How does a binder hold on to a surface where greasy side chains lie among polar groups, spread over helix, strand and loop? Burying hydrocarbon pays, but every polar atom taken out of water needs a new partner. Our target, a DUF3219 domain-containing protein from Bacillales, poses this problem to a nanobody. Every structure and every effect on binding here is computed, not measured.

Here is the target: MALQISTSVEVYGTQLMFVNSYHQIDLINGNKEGLSMTVSVYDNHLKGNLIEQRSYSFVPSVAIDALNFIAQGYIYLKAQPEYAGAVDIIEEGITA

And here is the starting nanobody: EVQLVESGGGLVQAGGSLRLSCVASGISLSLGALAWYRQPPGNERDWVATIFNKDEQYADSVKGRFTVSRDNAKNTLYLQMNSLEPEDTATYYCWDIENDIWGQGTLVTVSS

Structure prediction before any mutation:
């Protein structure tokens, strides 16, 4: 599971554009009071080059019908303005 | 039928306040990521605020003036807008991000 969206990174005052960069939650930790997650940004879905890592935090829902924390994390990302228009990527092995 | 309906827009003088409501039917707002966007006349939609569970985020242009909130008992998303400026004139939309459902919008006009 990941998000696909174009991103720009500033390097020495120059903007570099990565079309269809691949954004994946690589680490999530915490408890019902708060989760921290590390999002790795790769140049594309082949994950050849790590461009950037971003940190986010949110308070999860722990209701009995709530999604798992990783699914909640991706919904949280799509709610961020930098992820407006991001496309969900479903990978093989997202089950179990 | 899944629907989001915004209300509370209108004409207000600069410095005034309005509270917008977004009522959901056919879905529960309690577990979703919900946002307010606005579209100024002749412009694209701009992000205003987001609520996710207990987390609130705001565009820099509205920080300290606007407050987003959710009333789960009424299945309603609110946007409290204070210290309104003419630049806040826009059609305001609510958005259920997970389900990709938008409301029809409510017009806010701020006169100088």
């Amino acid at each position: 599971m990941a998000l696909q969206i174009s991103t720009s990174v500033e390097v020495y005052g120059t903007q570099l554009m990565f079309v269809n960069s691949y954004h994946q939650i690589d680490l999530i930790n915490g408890n019902k009071e708060g989760l921290s997650m590390t999002v790795s940004v790769y140049d594309n879905h082949l994950k050849g080059n790590l461009i950037e890592q971003r940190s986010y935090s949110f308070v999860p829902s722990v209701a009995i019908d709530a999604l798992n924390f990783i699914a909640q994390g991706y919904i949280y990302l799509k709610a961020q303005p930098e992820y407006a228009g991001a496309v969900d990527i479903i990978e093989e092995g997202i089950t179990a | 039928e899944v629907q989001l309906v915004e209300s509370g827009g209108g004409l207000v003088q600069a410095g005034g306040s309005l509270r917008l409501s977004c009522v959901a039917s056919g879905i529960s707002l309690s577990l979703g990521a919900l946002a307010w966007y606005r579209q100024p006349p002749g412009n694209e939609r701009d992000w205003v605020a987001t609520i996710f569970n207990k987390d609130e985020q705001y565009a820099d242009s509205v920080k300290g003036r606007f407050t987003v909130s959710r009333d789960n008992a009424k299945n309603t998303l609110y946007l409290q807008m204070n210290s309104l400026e003419p630049e806040d004139t826009a059609t305001y939309y609510c958005w259920d991000i997970e389900n990709d459902i938008w409301g029809q919008g409510t017009l806010v006009t701020v006169s100088s």

Numbering runs sequentially along each chain, without an antibody scheme. The starting design, our current lead, has no reliably predicted position on the target.

## Candidate 1: E98→L

We begin in CDR3 with E98→L, and the modelled interaction is essentially unchanged. Trading a carboxylate for a hydrophobic group leaves the nanobody's placement uncertain, so we have no contacts to compare. E98 stays.

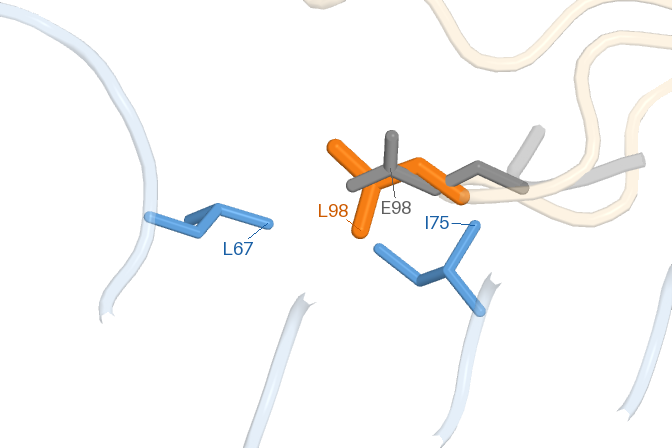
E98→L is shown with the old side chain in gray, the new one in orange, and target L67 and I75 in blue. Throughout, dashed lines are the polar contacts of just the one model drawn; a bond that most other predictions lack is treated as absent in the text.

## Candidate 2: Q57→L

In CDR2, Q57→L comes out about level with the current lead in the prediction. Leucine removes a polar amide, but neither version settles convincingly on the target, and we keep glutamine.

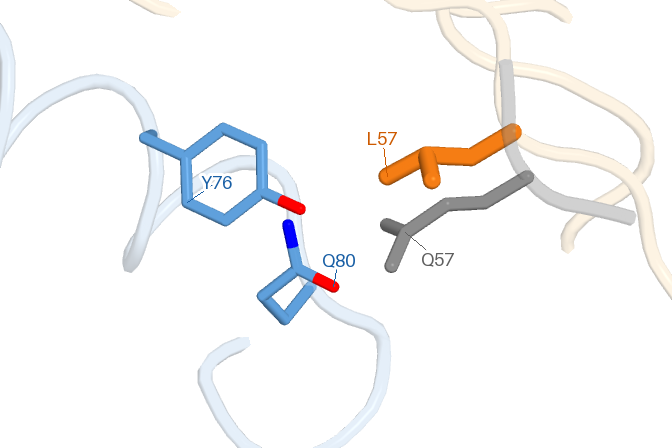
Q57→L appears with target Y76 and Q80.

## Candidate 3: F52→W

With F52→W, also in CDR2, the modelled interaction gets weaker. The larger ring system may be harder to accommodate, though without a trustworthy complex that is only a guess. Phenylalanine remains.

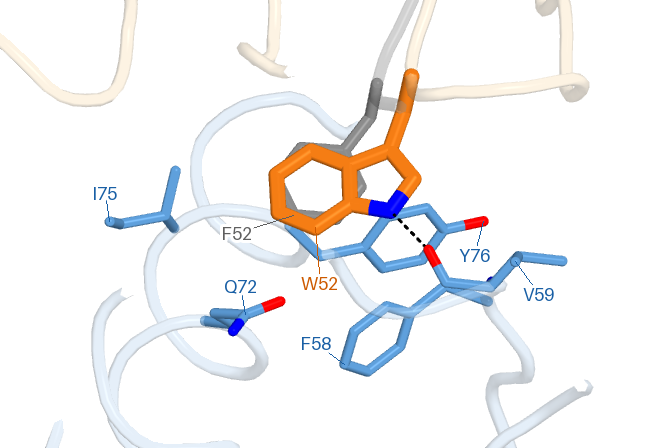
F52→W is drawn with target F58, V59, Q72, I75 and Y76.

## Candidate 4: N53→L and I97→V

Now N53→L in CDR2 is paired with I97→V in CDR3, and the candidate comes out ahead in the prediction. For the first time, we can read an interface. Binder L53 rests against the target's loop residues P60 and S61, while V97 meets K78 and A79 on a target helix.

Leucine plausibly suits the nonpolar proline ring better than asparagine does, and valine, one carbon smaller than isoleucine, may fit the helix more easily. We cannot divide the credit. Both mutations enter the current lead.

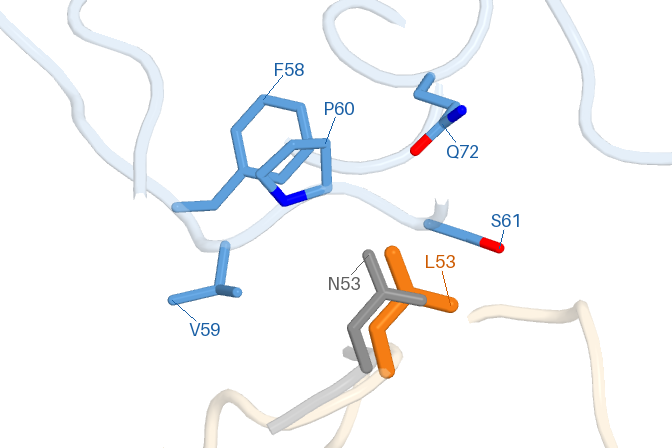
N53→L is seen with target F58, V59, P60, S61 and Q72.

## Candidate 5: A33→K and F52→I

Combine A33→K in CDR1 with F52→I in CDR2, and the modelled interaction gets much weaker. In the current lead, A33 just grazes target I75 and A79, and F52 lies against target F58, I75 and Y76. The candidate has no dependable placement. Lysine may crowd the helix, or isoleucine may cover too little of the aromatic patch; we keep neither.

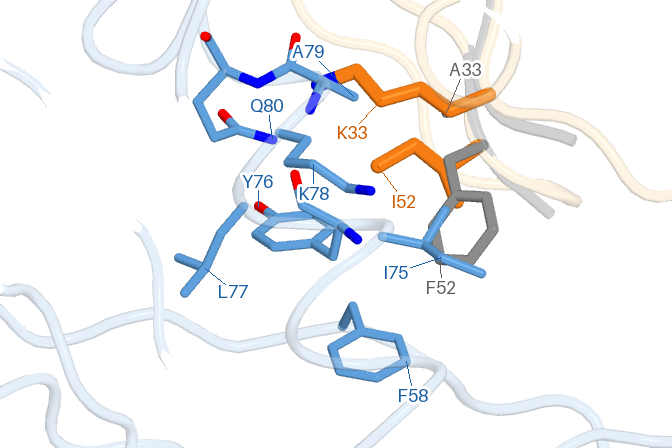
A33→K and F52→I are laid onto the earlier pose, near target F58 and I75 through Q80.

## Candidate 6: L53→K

The CDR2 mutation L53→K comes out far behind in the prediction. Leucine covers target P60 and S61, whereas with lysine the whole docking becomes uncertain. Since the designs with asparagine here also lack a clear placement, this spot seems to prefer a nonpolar side chain. L53 stays.

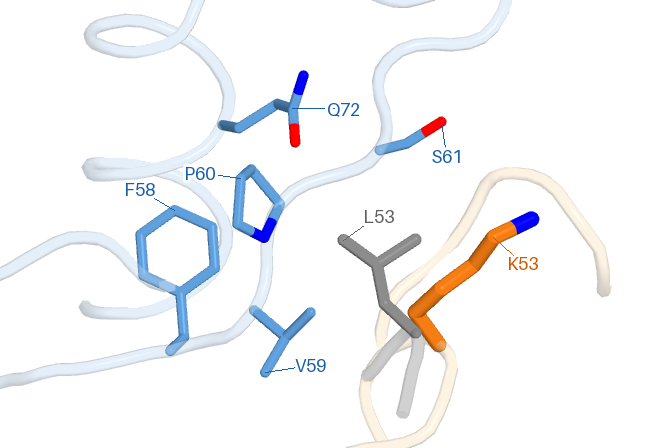
L53→K is superimposed on the earlier pose beside target F58 through S61 and Q72.

## Candidate 7: Q57→L and V97→K

Together, Q57→L in CDR2 and V97→K in CDR3 make the modelled interaction far weaker. Binder Q57 hydrogen-bonds to target Y76 and Q80, which a leucine side chain cannot do. Binder V97 leans on target K78 and A79, where another lysine could meet repulsion. Either mutation might explain why no clear complex emerges, and both are dropped.

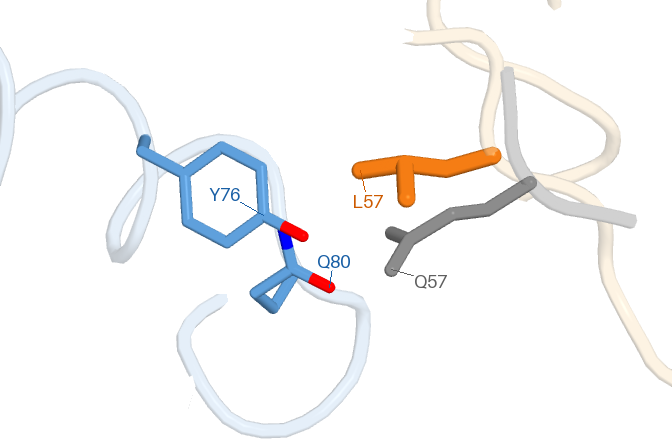
Q57→L is pictured alongside target Y76 and Q80.

## Candidate 8: D55→T

Next is D55→T in CDR2, and the modelled interaction gets stronger. Aspartate already touches target F58 and hydrogen-bonds to the backbone of target V59. Threonine does both, and also reaches target Y76. A neutral side chain with a hydroxyl and a methyl probably sits more comfortably beside aromatic rings than a carboxylate does. T55 joins the current lead.

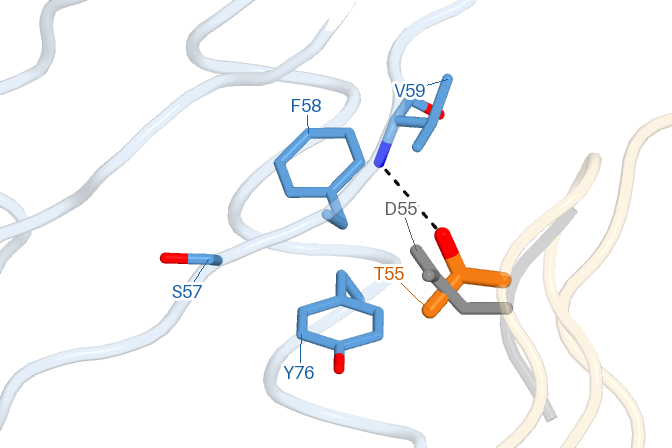
D55→T is shown among target S57, F58, V59 and Y76.

## Candidate 9: A33→M

Back in CDR1, A33→M falls far behind in the prediction. Alanine only brushes target I75 and A79, which might suggest room to grow, yet methionine leaves the nanobody without a credible placement. A light contact need not mean an empty pocket. We retain A33.

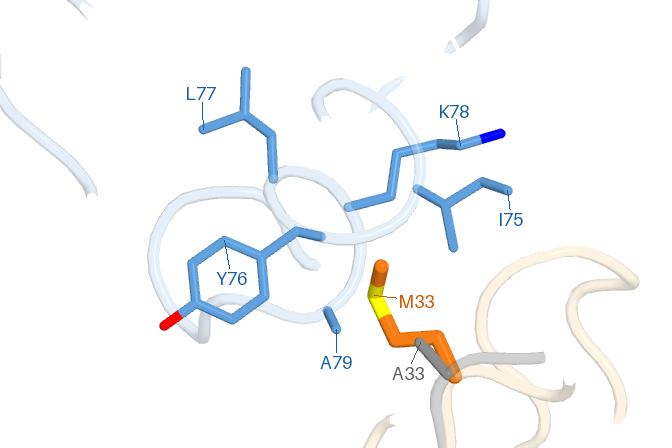
A33→M is overlaid on the earlier pose next to target I75 through A79.

## Candidate 10: F52→H

For F52→H in CDR2, the modelled interaction gets weaker. Phenylalanine in the current lead contacts target F58, Q72, I75 and Y76. Histidine keeps F58, I75 and Y76, and exchanges the packing against Q72 for a hydrogen bond to its backbone. Meanwhile, binder T55 loses touch with target Y76. The new bond apparently cannot repay the lost packing and the burial of a more polar ring, so F52 stays.

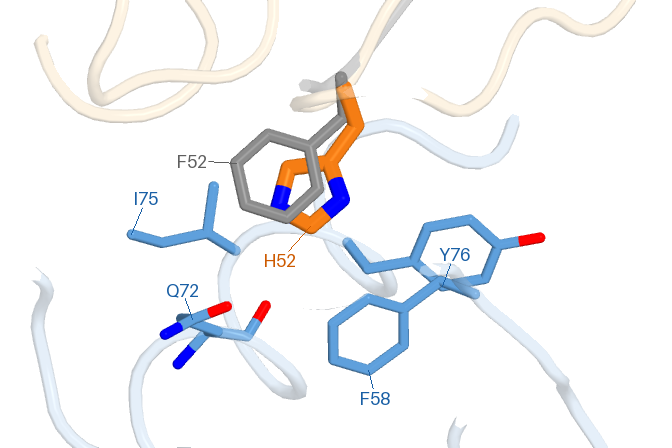
F52→H appears amid target F58, Q72, I75 and Y76.

## Candidate 11: A33→L

The candidate carrying A33→L in CDR1 comes out a long way behind in the prediction. Alanine's glancing contact with target I75 and A79 gives way to an unresolved complex. Leucine and methionine are both uncharged, so bulk is the likely shared problem, whether against the target or within the nanobody. Alanine is kept.

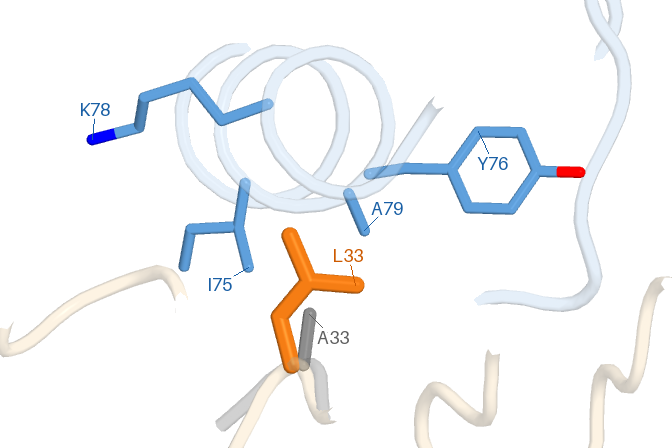
A33→L is placed on the earlier pose with target I75, Y76, K78 and A79.

## Candidate 12: F52→Y

With F52→Y in CDR2, the candidate comes out ahead in the prediction. Tyrosine lies against the same target residues as phenylalanine: F58, Q72, I75 and Y76. Keeping the six-membered ring presumably preserves that fit, but the contacts do not explain why the added hydroxyl helps. We carry Y52 forward.

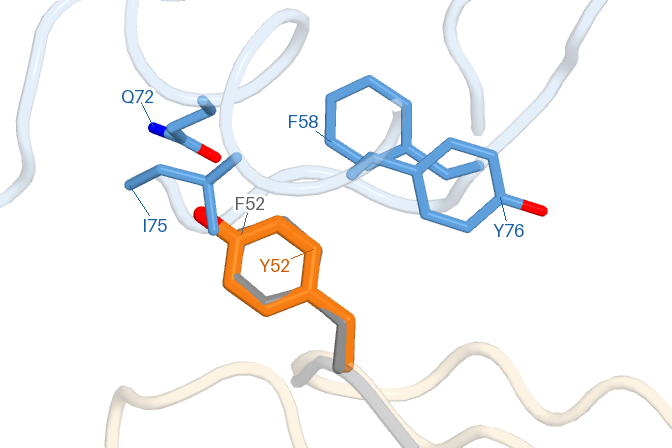
F52→Y is drawn against target F58, Q72, I75 and Y76.

## Candidate 13: Q57→D

Make the CDR2 mutation Q57→D, and the modelled interaction gets stronger. Like glutamine, aspartate touches and hydrogen-bonds to target Y76, but it gives up the bond to target Q80. Perhaps a charged acceptor is a better partner for the tyrosine hydroxyl, or a shorter side chain costs less to hold still. D57 becomes part of the current lead.

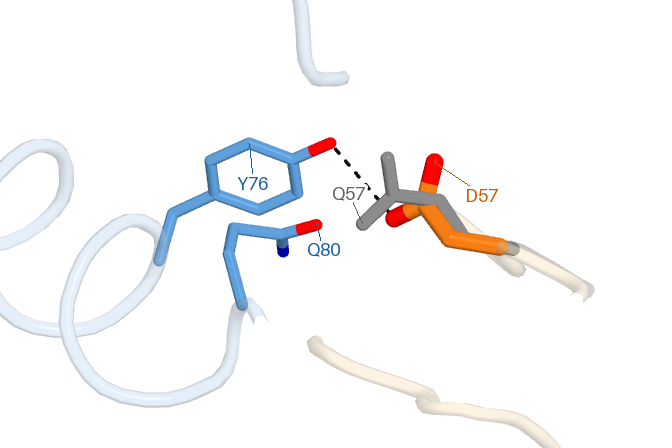
Q57→D is shown beside target Y76 and Q80.

## Candidate 14: S30→G

In CDR1, S30→G leaves the modelled interaction about where it is. Neither serine nor the more flexible glycine makes lasting contact with the target. Elsewhere, binder L53 picks up a contact with target F58, without evident benefit. S30 remains.

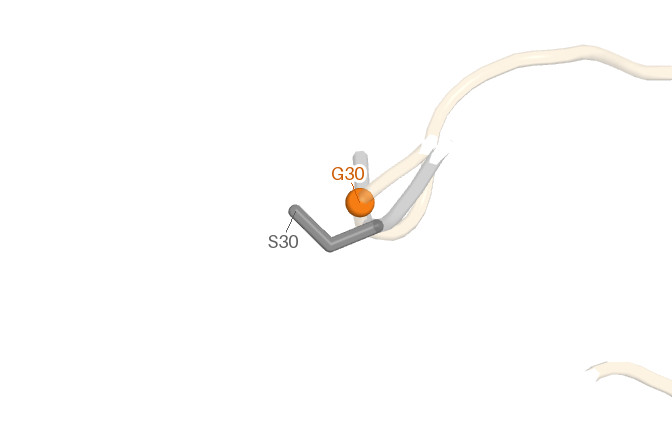
S30→G is shown with no target residue near enough to draw.

## Candidate 15: E56→I

The prediction for E56→I in CDR2 is roughly a tie. Although both its neighbours engage the target, position 56 has no steady partner as either glutamate or isoleucine. That probably explains why such different chemistry matters so little. We keep E56.

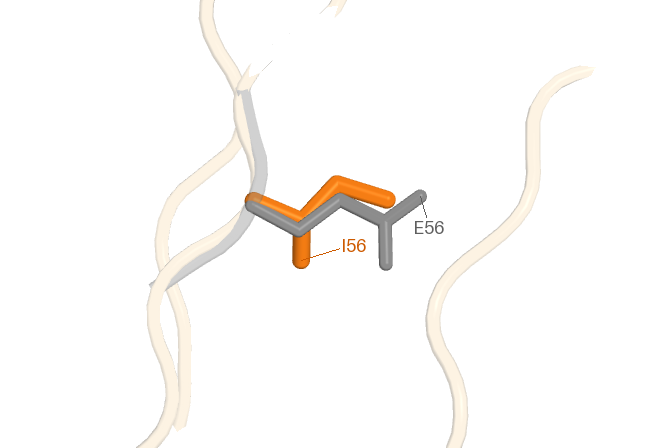
E56→I appears without any target residue in drawing range.

## Candidate 16: V97→K and E98→D

When CDR3 takes both V97→K and E98→D, the modelled interaction gets much weaker. In the current lead, V97 contacts target K78 and A79, and E98 rests on target I75; the candidate cannot be placed reliably. Lysine may again be repelled by K78, or the shorter aspartate may fall short of I75. Neither mutation is tested alone, and neither is kept.

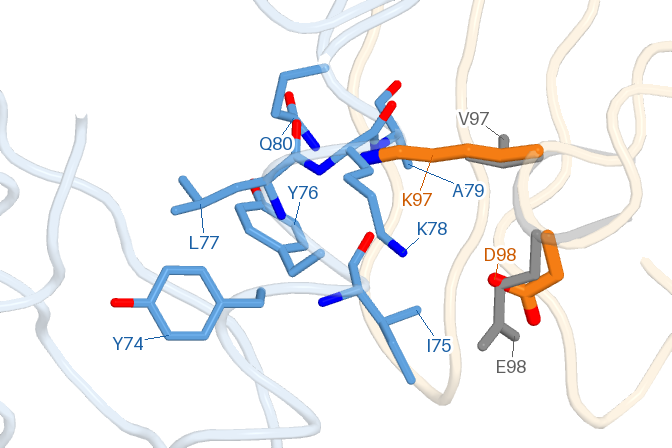
V97→K and E98→D are mapped onto the earlier pose alongside target Y74 through Q80.

## The resulting design

The best design overall is candidate 13, carrying F52→Y, N53→L, D55→T, Q57→D and I97→V. It comes out far ahead of the start in the prediction, with moderate confidence in its interface.

Its sequence is: EVQLVESGGGLVQAGGSLRLSCVASGISLSLGALAWYRQPPGNERDWVATIYLKTEDYADSVKGRFTVSRDNAKNTLYLQMNSLEPEDTATYYCWDVENDIWGQGTLVTVSS

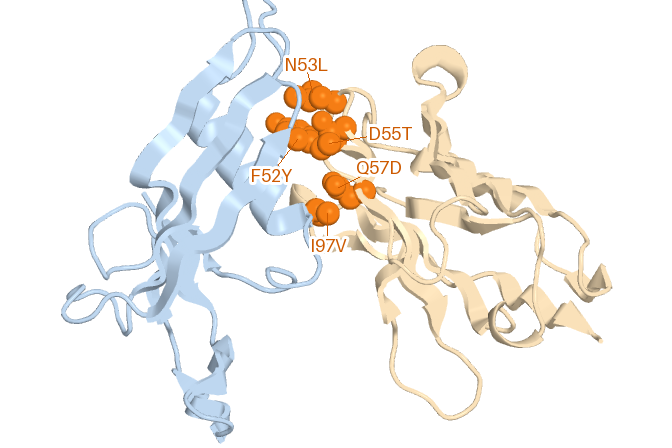
The whole complex shows the target in pale blue and the binder in pale orange, with side chains that differ from the start as orange spheres.

So what does this target want? The predictions favor an interface carried mainly by CDR2. At binder position 52, tyrosine does best against target F58, Q72, I75 and Y76. Around it, the preference is for nonpolar leucine at 53 against target P60 and S61, neutral threonine at 55 bonding to the target's V59 backbone, and a short acceptor, aspartate, at 57 facing target Y76.

In CDR3, compact V97 and the longer E98 lie along the target helix. Untested positions complete the modelled interface: binder T50 bonds to the backbone of target A79, while binder K54, W95 and framework W47 touch target V59, A84 and P81, respectively.

The predictions also favor keeping binder position 33 small, and avoiding lysine at 53 and histidine at 52. Less certainly, they argue against tryptophan at 52, tried only before a clear complex appears, and lysine at 97, tried only in combination. The mutations at 30 and 56, which lack steady target contact, offer no predicted gain.